The target is the UPF0122 protein GX834_04245 from a Clostridiaceae bacterium, and the binder is a nanobody.

Target sequence: MNEMIDPESKHLHICTLLDFYGSLLNDKQREMMTLFYYEDLSLFEISQIKNVSRQAVNSGVHRAVLKLEEFDRELNLVEIFSRNEVLKARLEGAIARSSWPEVEQVLSDWQEVEEPGKGIER

Starting nanobody: QVQLVESGGGLVQAEGSLRLSCLVSGDVFNILSMGWYRQAPGKQREFVARITIFGYRFYADSVRGRFTISKDNSKKTLYLQMGSLQPEDTAVYYCRLFTLGSYWGQGTQVTVSS

Modelled complex:
């Protein structure tokens, strides 16, 4: 899998996971991830703040990323939210145009997205 | 094609207040979180505040209790209410959008006189 041609894209993905699942991390992990991903501090700066080695910071960040990825594999909230935001925007547009057929289409598509074990490809 | 337009900066006396705005324009369908950063002359750009899609707010220790981040999704606008301003808050303030990419505004100058 060649998912990280763009290092900034990987960084933004992890920020997204932290937005969704950060409350499931323990306090130590969440603080370290906030410093690294939200506050954009370097590993060195964090090591000085936490009084630990840079290697310990790097390992802690890495382990927290793996836990966030595991949460998303189990909960899928990033994908669910993204699909619902698209459907919401379509609904708002259909309402603004007073288009009942478009409203009905959005609601039909929304129902298909929410069926367990089914993709939006139904 | 995403554009961020900051406004609301200016000159204010110490202990005063300002409200910064950041209007998001362009064709974006998924805005996950937004934040404010600032850069004082001769210093590195530093984090000020972040608001997540669930409305959780994070603040740098230096502004906690004085600044409030908020957003209006219907207007696609991010706000920073700054109170009890001090000369140390003097900086160019930037909004930042986290979505399919990382986007920065051009900045708005805030100057706090004593």
């Amino acid at each position: 899998m060649n998912e990280m041609i763009d290092p900034e894209s990987k960084h933004l993905h992890i920020c997204t996971l932290l937005d969704f699942y950060g409350s499931l991390l323990n306090d130590k992990q969440r603080e370290m991830m906030t410093l690294f991903y939200y506050e954009d501090l370097s590993l060195f700066e964090i090591s000085q703040i936490k009084n630990v080695s840079r290697q310990a910071v790097n390992s802690g960040v890495h382990r927290a990323v793996l836990k966030l990825e595991e949460f998303d594999r189990e909960l899928n909230l990033v994908e669910i939210f993204s699909r619902n935001e698209v459907l919401k925007a379509r609904l708002e547009g259909a309402i603004a145009r007073s288009s009942w057929p478009e409203v009905e289409q959005v609601l039909s598509d929304w129902q298909e997205v929410e069926e367990p074990g089914k993709g939006i490809e139904r | 094609q995403v554009q961020l337009v900051e406004s609301g900066g200016g000159l204010v006396q110490a202990e005063g207040s300002l409200r910064l705005s950041c209007l998001v324009s362009g064709d974006v369908f998924n805005i996950l979180s937004m934040g404010w950063y600032r850069q004082a002359p001769g210093k590195q750009r530093e984090f000020v505040a972040r608001i997540t899609i669930f409305g959780y707010r994070f603040y740098a220790d230096s502004v906690r209790g004085r600044f409030t981040i908020s957003k209006d999704n219907s207007k696609k606008t991010l706000y920073l209410q700054m109170g009890s301003l001090q000369p140390e808050d003097t900086a160019v303030y930037y909004c930042r959008l986290f979505t399919l990419g990382s986007y920065w505004g051009q900045g708005t100058q805030v100057t706090v006189s004593s």

The site is helical, with target D19 lying among the aromatic side chains of F20, Y38 and F81. The nanobody, numbered sequentially along its chain, starts with S33 of CDR1 hydrogen-bonded to target D19 and R50 of CDR2 forming a salt bridge to it. Its I53, F54 and F58 cover the target's aromatic rings. All structures and binding effects here are computed estimates, plausible but unmeasured.

Round 1. Relative to the starting design, F54V, F58Y and L100N together make the nanobody a better predicted binder. V54 still rests on target F20, and N100, like the leucine, only grazes target L12. Y58 keeps the contact with target Y38 and extends to T34, while the binder's unchanged Y56 gains a hydrogen bond to target S23. Tyrosine's longer reach may help, though its share cannot be separated. This becomes the working design.

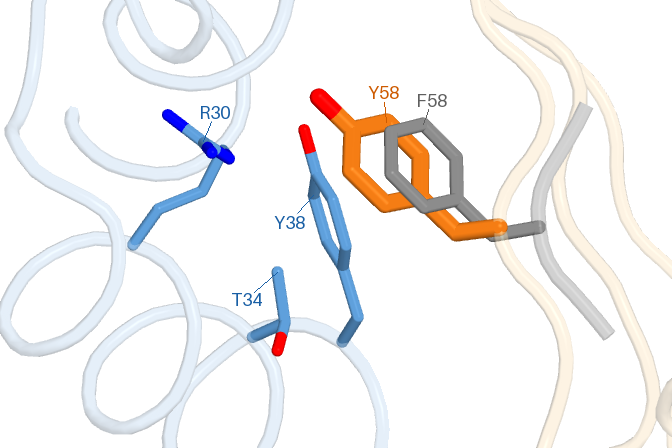
F58Y beside target R30, T34 and Y38, with the old side chain gray, the new one orange and target residues blue. Here and below, any dashes link polar atoms that lie close in one sampled model; the text goes by what most predictions agree on, which may be fewer bonds.

Round 2. When S33G and T52K are introduced into the working design, predicted binding is greatly weakened. S33 and T52 both meet target D19, and the variant has no reliable placement. Lysine might seem to suit an aspartate, but it may be too long for this spot, and glycine removes a hydrogen-bonding hydroxyl. Neither is kept.

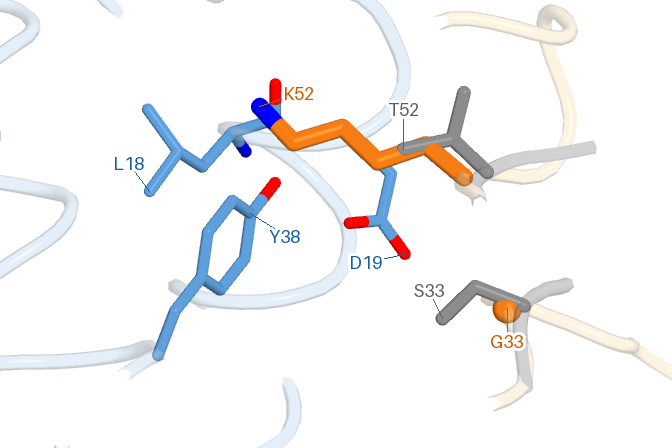
T52K and S33G overlaid on the earlier pose, with target L18, D19 and Y38.

Round 3. If the binder undergoes N30Y and S33G, its complex is expected to form far less readily. The changes remove side chains that hydrogen-bond to target S82 and D19, and the binding geometry becomes uncertain. S33G is shared with the previous round, which casts suspicion on it without isolating it. Both are dropped.

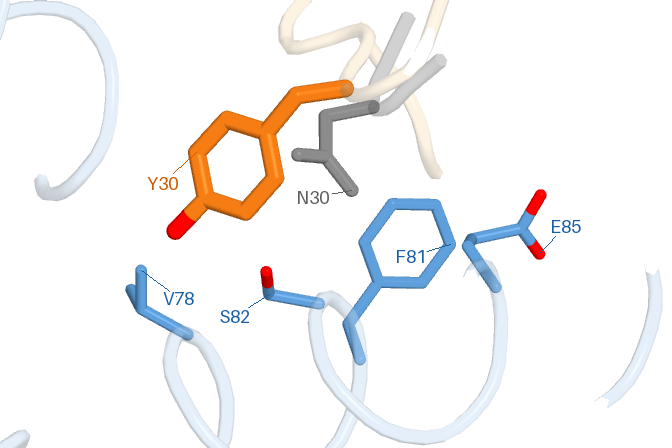
N30Y overlaid on the earlier pose, with target V78, F81, S82 and E85.

Round 4. For predicted binding, R50T with Y56G is strongly detrimental. T50 still touches target Y38 but cannot replace arginine's salt bridge to D19, and G56 gives up the hydrogen bond to target S23. The binder shifts, bringing its I31 against target E85. The lost charge pair is a likely cost, and the working design stands.

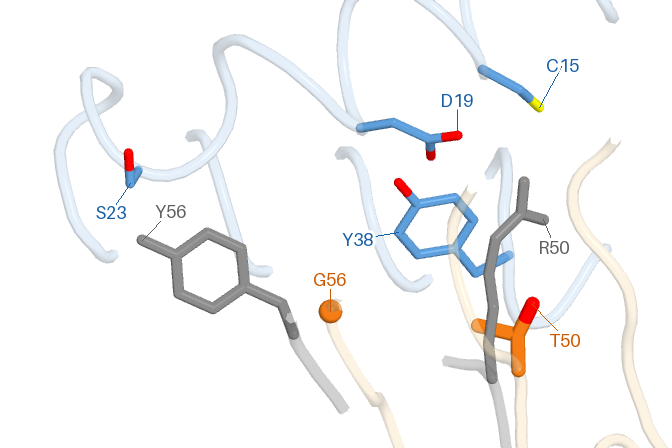
R50T and Y56G with target C15, D19, S23 and Y38.

Round 5 tries S33N, R50F and T52E; modelled binding drops sharply. All three original residues contact target D19, and no dependable pose emerges without them. Removing a positive charge while adding a negative one beside an aspartate is probably unfavorable. The set is discarded.

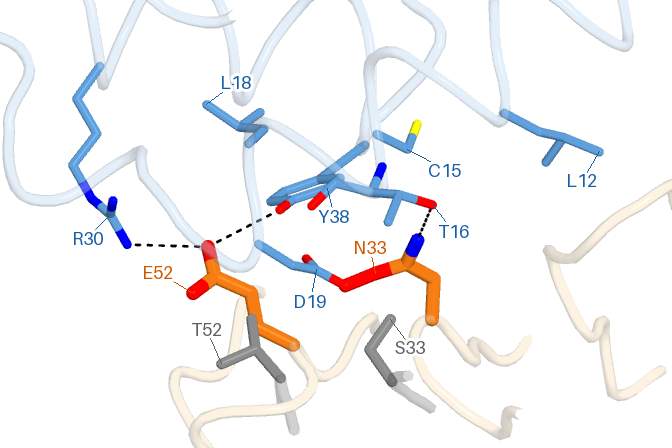
T52E and S33N with target residues including T16, D19 and Y38.

Round 6. Compared with the working design, N30D and R50L make the nanobody a poorer predicted binder. L50 preserves packing against target Y38 but loses the salt bridge, and D30 lets go of target S82. The binder's L32 also leaves target F81, and its Y56 loses the bond to target S23. Hydrophobic contact alone seems not to replace arginine, and neither change stays.

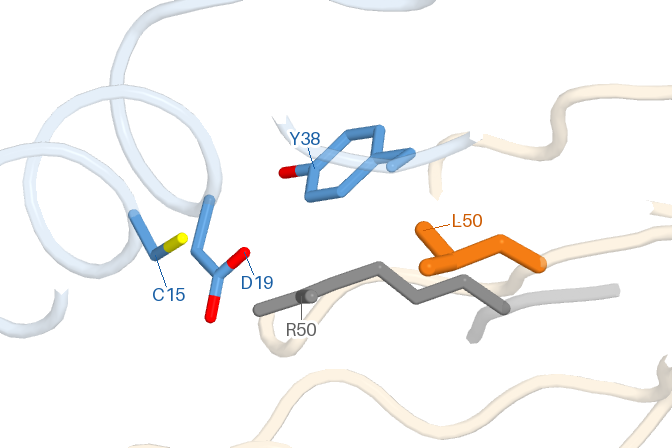
R50L with target C15, D19 and Y38.

Round 7. With Y56K and F98W introduced, computed binding is improved. K56 has no stable contact, so the hydrogen bond to target S23 appears dispensable. W98 lies against target L12, which phenylalanine only brushed, and the larger ring plausibly buries more of that leucine. Both changes enter the working design.

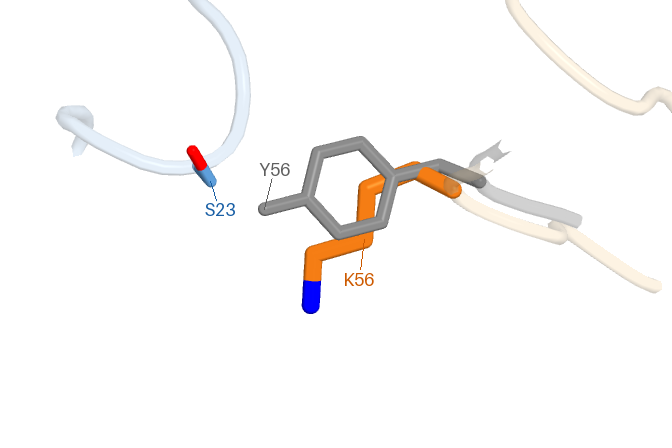
Y56K with target S23.

Round 8. If the binder takes on K56Y, Y58F and N100L, the complex is predicted to form much less readily. These changes restore starting residues, yet the variant cannot be placed with confidence. K56 and N100 hardly engage the target, whereas Y58 now spans target R30, T34 and Y38, making its replacement the likeliest cause. The reversions are rejected.

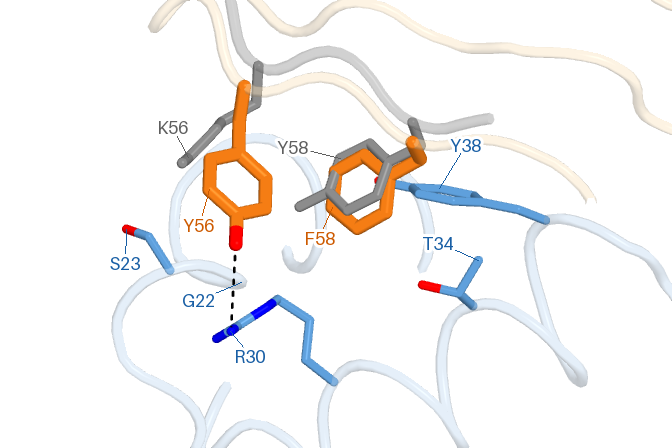
Y58F and K56Y with target G22, S23, R30, T34 and Y38.

Round 9. For modelled binding, T52V with Y58W is highly detrimental. V52 sits against target D19 as threonine did, but has no hydroxyl to offer this polar neighbor. W58 retains target Y38 and loses R30 and T34, so a bigger ring apparently does not reproduce tyrosine's fit. The working design is unchanged.

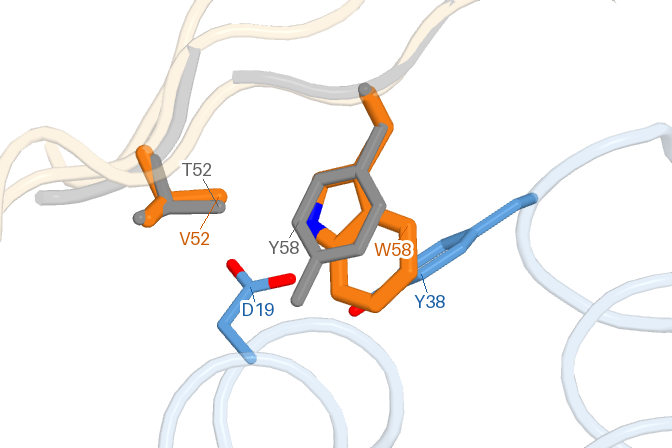
Y58W and T52V with target D19 and Y38, the old binder overlaid on the new pose.

Round 10 tries I53V and K56A; predicted binding rises. V53 covers target F20 and F81 just as isoleucine did, and position 56 remains without a lasting contact. Nearby, binder L32 gains target F20 and binder T52 hydrogen-bonds to the backbone of target D19, although binder R96 loses its salt bridge to target D40. Smaller side chains may let the loops settle closer. Both are carried forward.

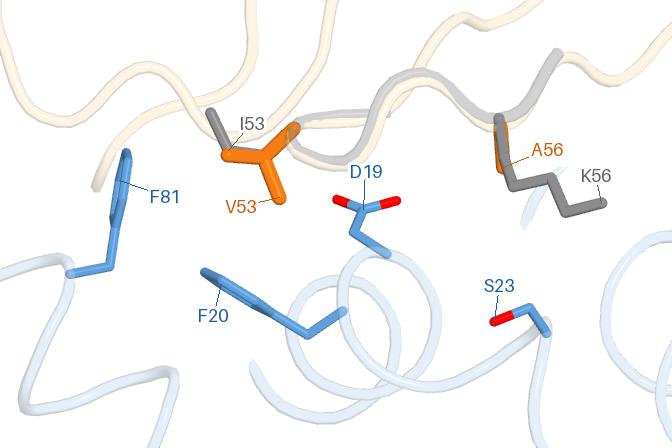
I53V and K56A with target D19, F20, S23 and F81.

Round 11. Relative to the working design, S33A, Y58W and T99S give a much poorer predicted binder. No trustworthy pose results. Alanine cannot make serine's hydrogen bond to target D19, and tryptophan again replaces the broadly engaged Y58. Either seems more costly than altering T99, which only skims target L12. None is retained.

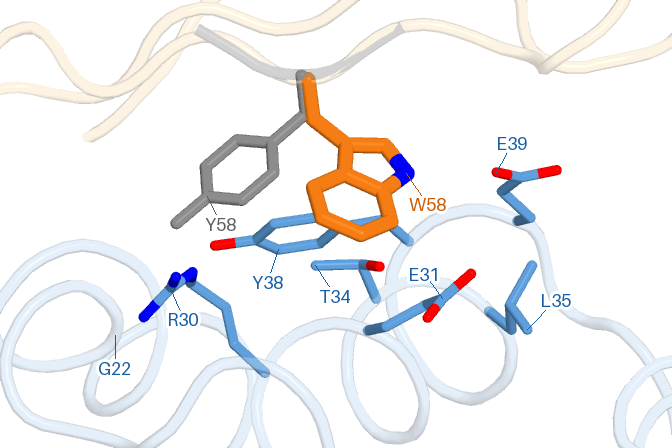
Y58W overlaid on the earlier pose, with target residues including R30, T34, Y38 and E39.

Round 12. When R50L and Y59K are introduced, expected binding is severely weakened. The nanobody docks differently, with position 50 leaving target D19 and Y38 for E8 and L12. K59 makes a backbone hydrogen bond to target D40, where tyrosine had only a glancing contact with E39. The new contacts apparently do not make up for the arginine anchor, and the pair is set aside.

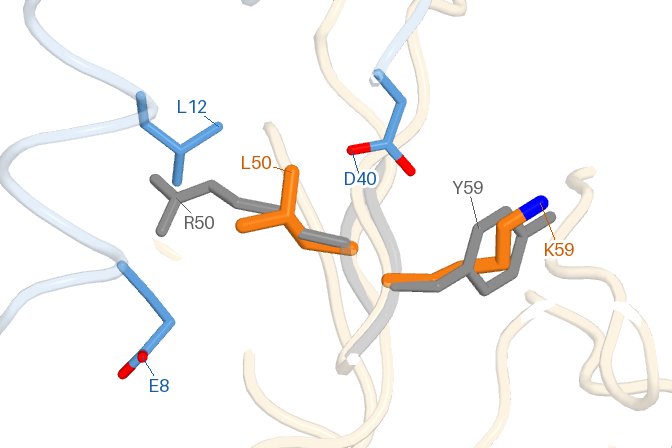
R50L and Y59K with target E8, L12 and D40, the old binder overlaid on the new pose.

Round 13. After V53T and Y59W, the complex is expected to form far less readily. T53 still meets target F20 and F81, W59 finds no steady partner, and binder L32 loses target F20. Threonine has valine's shape but brings a hydroxyl to a nonpolar patch, which may account for part of the loss. Neither change is adopted.

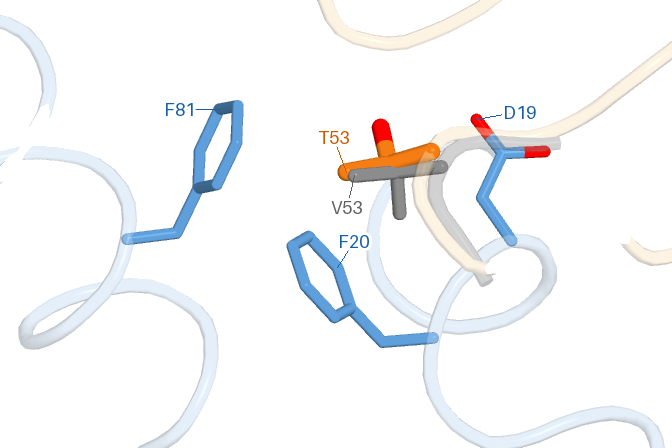
V53T with target D19, F20 and F81.

Round 14. For computed binding, L32M with Y58S is very detrimental. The variant's position on the target is unresolved. Serine is probably too short to cover target R30, T34 and Y38, and flexible methionine may fit target T16, F20 and F81 less snugly than leucine. The working design stands.

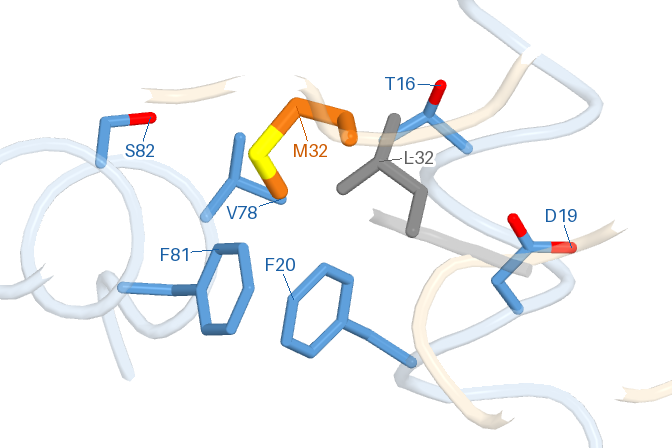
L32M with target residues including T16, F20 and F81.

Round 15 tries R50W and V53F; predicted binding falls steeply. W50 keeps target Y38 and hydrogen-bonds to D19, but the charge pairing is gone. F53 stays on target F20 and F81, while binder N30 and T52 lose their hydrogen bonds to target E85 and D19, suggesting that the added bulk unseats the loops. Renewed contacts of binder R96 with target D40 and binder W98 with target L12 do not compensate, and both changes are dropped.

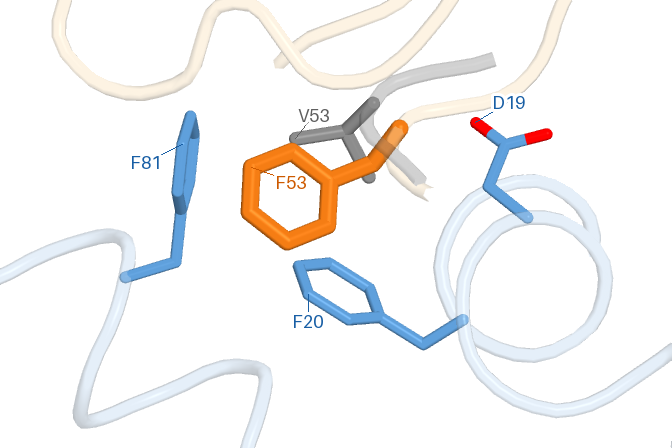
V53F with target D19, F20 and F81.

Round 16. Against the working design, L32I and Y58F make a far poorer predicted binder. I32 loses leucine's hold on target T16, F20 and F81, so the position of the side-chain branch seems to matter. F58 keeps only target Y38. Binder Y37 gains a hydrogen bond to target D40, but those from binder N30 and T52 disappear. The pair is rejected.

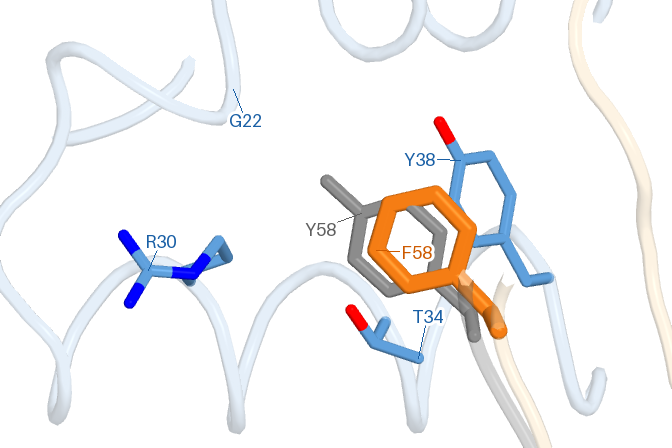
Y58F with target G22, R30, T34 and Y38.

Round 17. When T52P and V53Y are introduced, modelled binding is weakened. Proline touches target D19 but cannot donate a hydrogen bond to its backbone. Y53 keeps target F81 and trades F20 for a hydrogen bond to E85. In the shifted pose, binder Y58 leaves target R30 and bonds to T34 and E39, while binder L32 loses target F20 and binder N30 its bond to target E85. The new polar contacts may soften the loss, but neither change is kept.

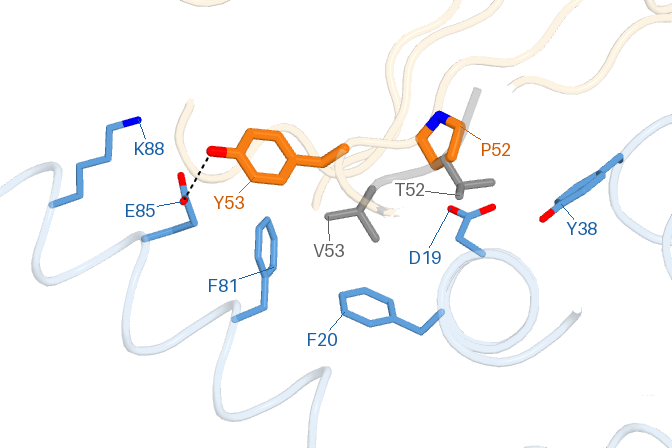
V53Y and T52P with target residues including D19, F20, F81 and E85.

Round 18. If the binder undergoes V54F and Y58F, its complex is predicted to form much less readily. F54 contacts target F20 as valine did, whereas F58 again loses target R30 and T34. Binder N30 moves from target E85 to S82, and binder T52 loses its hydrogen bond, although binder W98 regains target L12. The missing tyrosine hydroxyl is once more a suspect, and both changes are discarded.

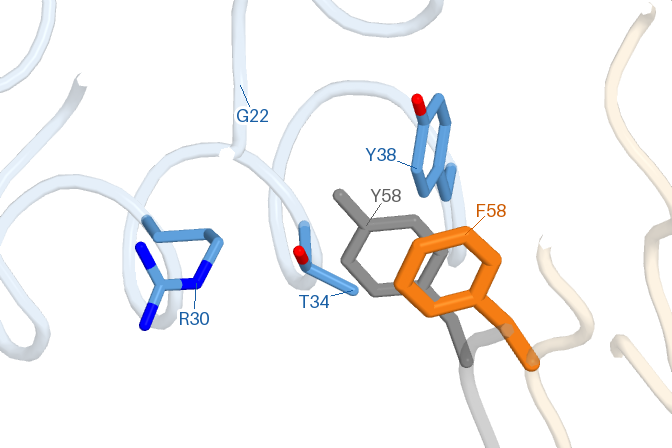
Y58F beside target G22, R30, T34 and Y38.

The best design is the one from round 10, carrying I53V, F54V, Y56A, F58Y, F98W and L100N. It is predicted to bind far better than the start, with a confidently modelled interface.

Final sequence: QVQLVESGGGLVQAEGSLRLSCLVSGDVFNILSMGWYRQAPGKQREFVARITVVGARYYADSVRGRFTISKDNSKKTLYLQMGSLQPEDTAVYYCRLWTNGSYWGQGTQVTVSS

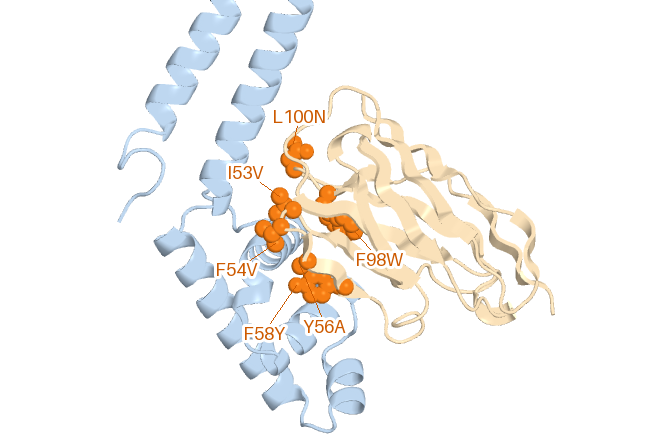
The final complex, with the target pale blue, the binder pale orange and side chains that differ from the start as orange spheres.

The predictions favor a binder that surrounds target D19 with a positive charge from R50 and small hydroxyl side chains at S33 and T52. Over target F20 and F81 they favor aliphatic residues, with leucine at binder position 32 and compact valines at 53 and 54. Tyrosine is preferred at 58, where it spans target R30, T34 and Y38. Binder F29 and N30 support the interface at target E85, as do framework Y37 and F47 around target Y38, while position 56 appears to need no contact.

Because every round combines changes, these preferences are inferences. The predictions argue against removing the charge at 50, losing the hydroxyls at 33, 52 or 58, reshaping L32, placing a polar or aromatic residue at 53, and exchanging Y58 for a much larger or smaller side chain.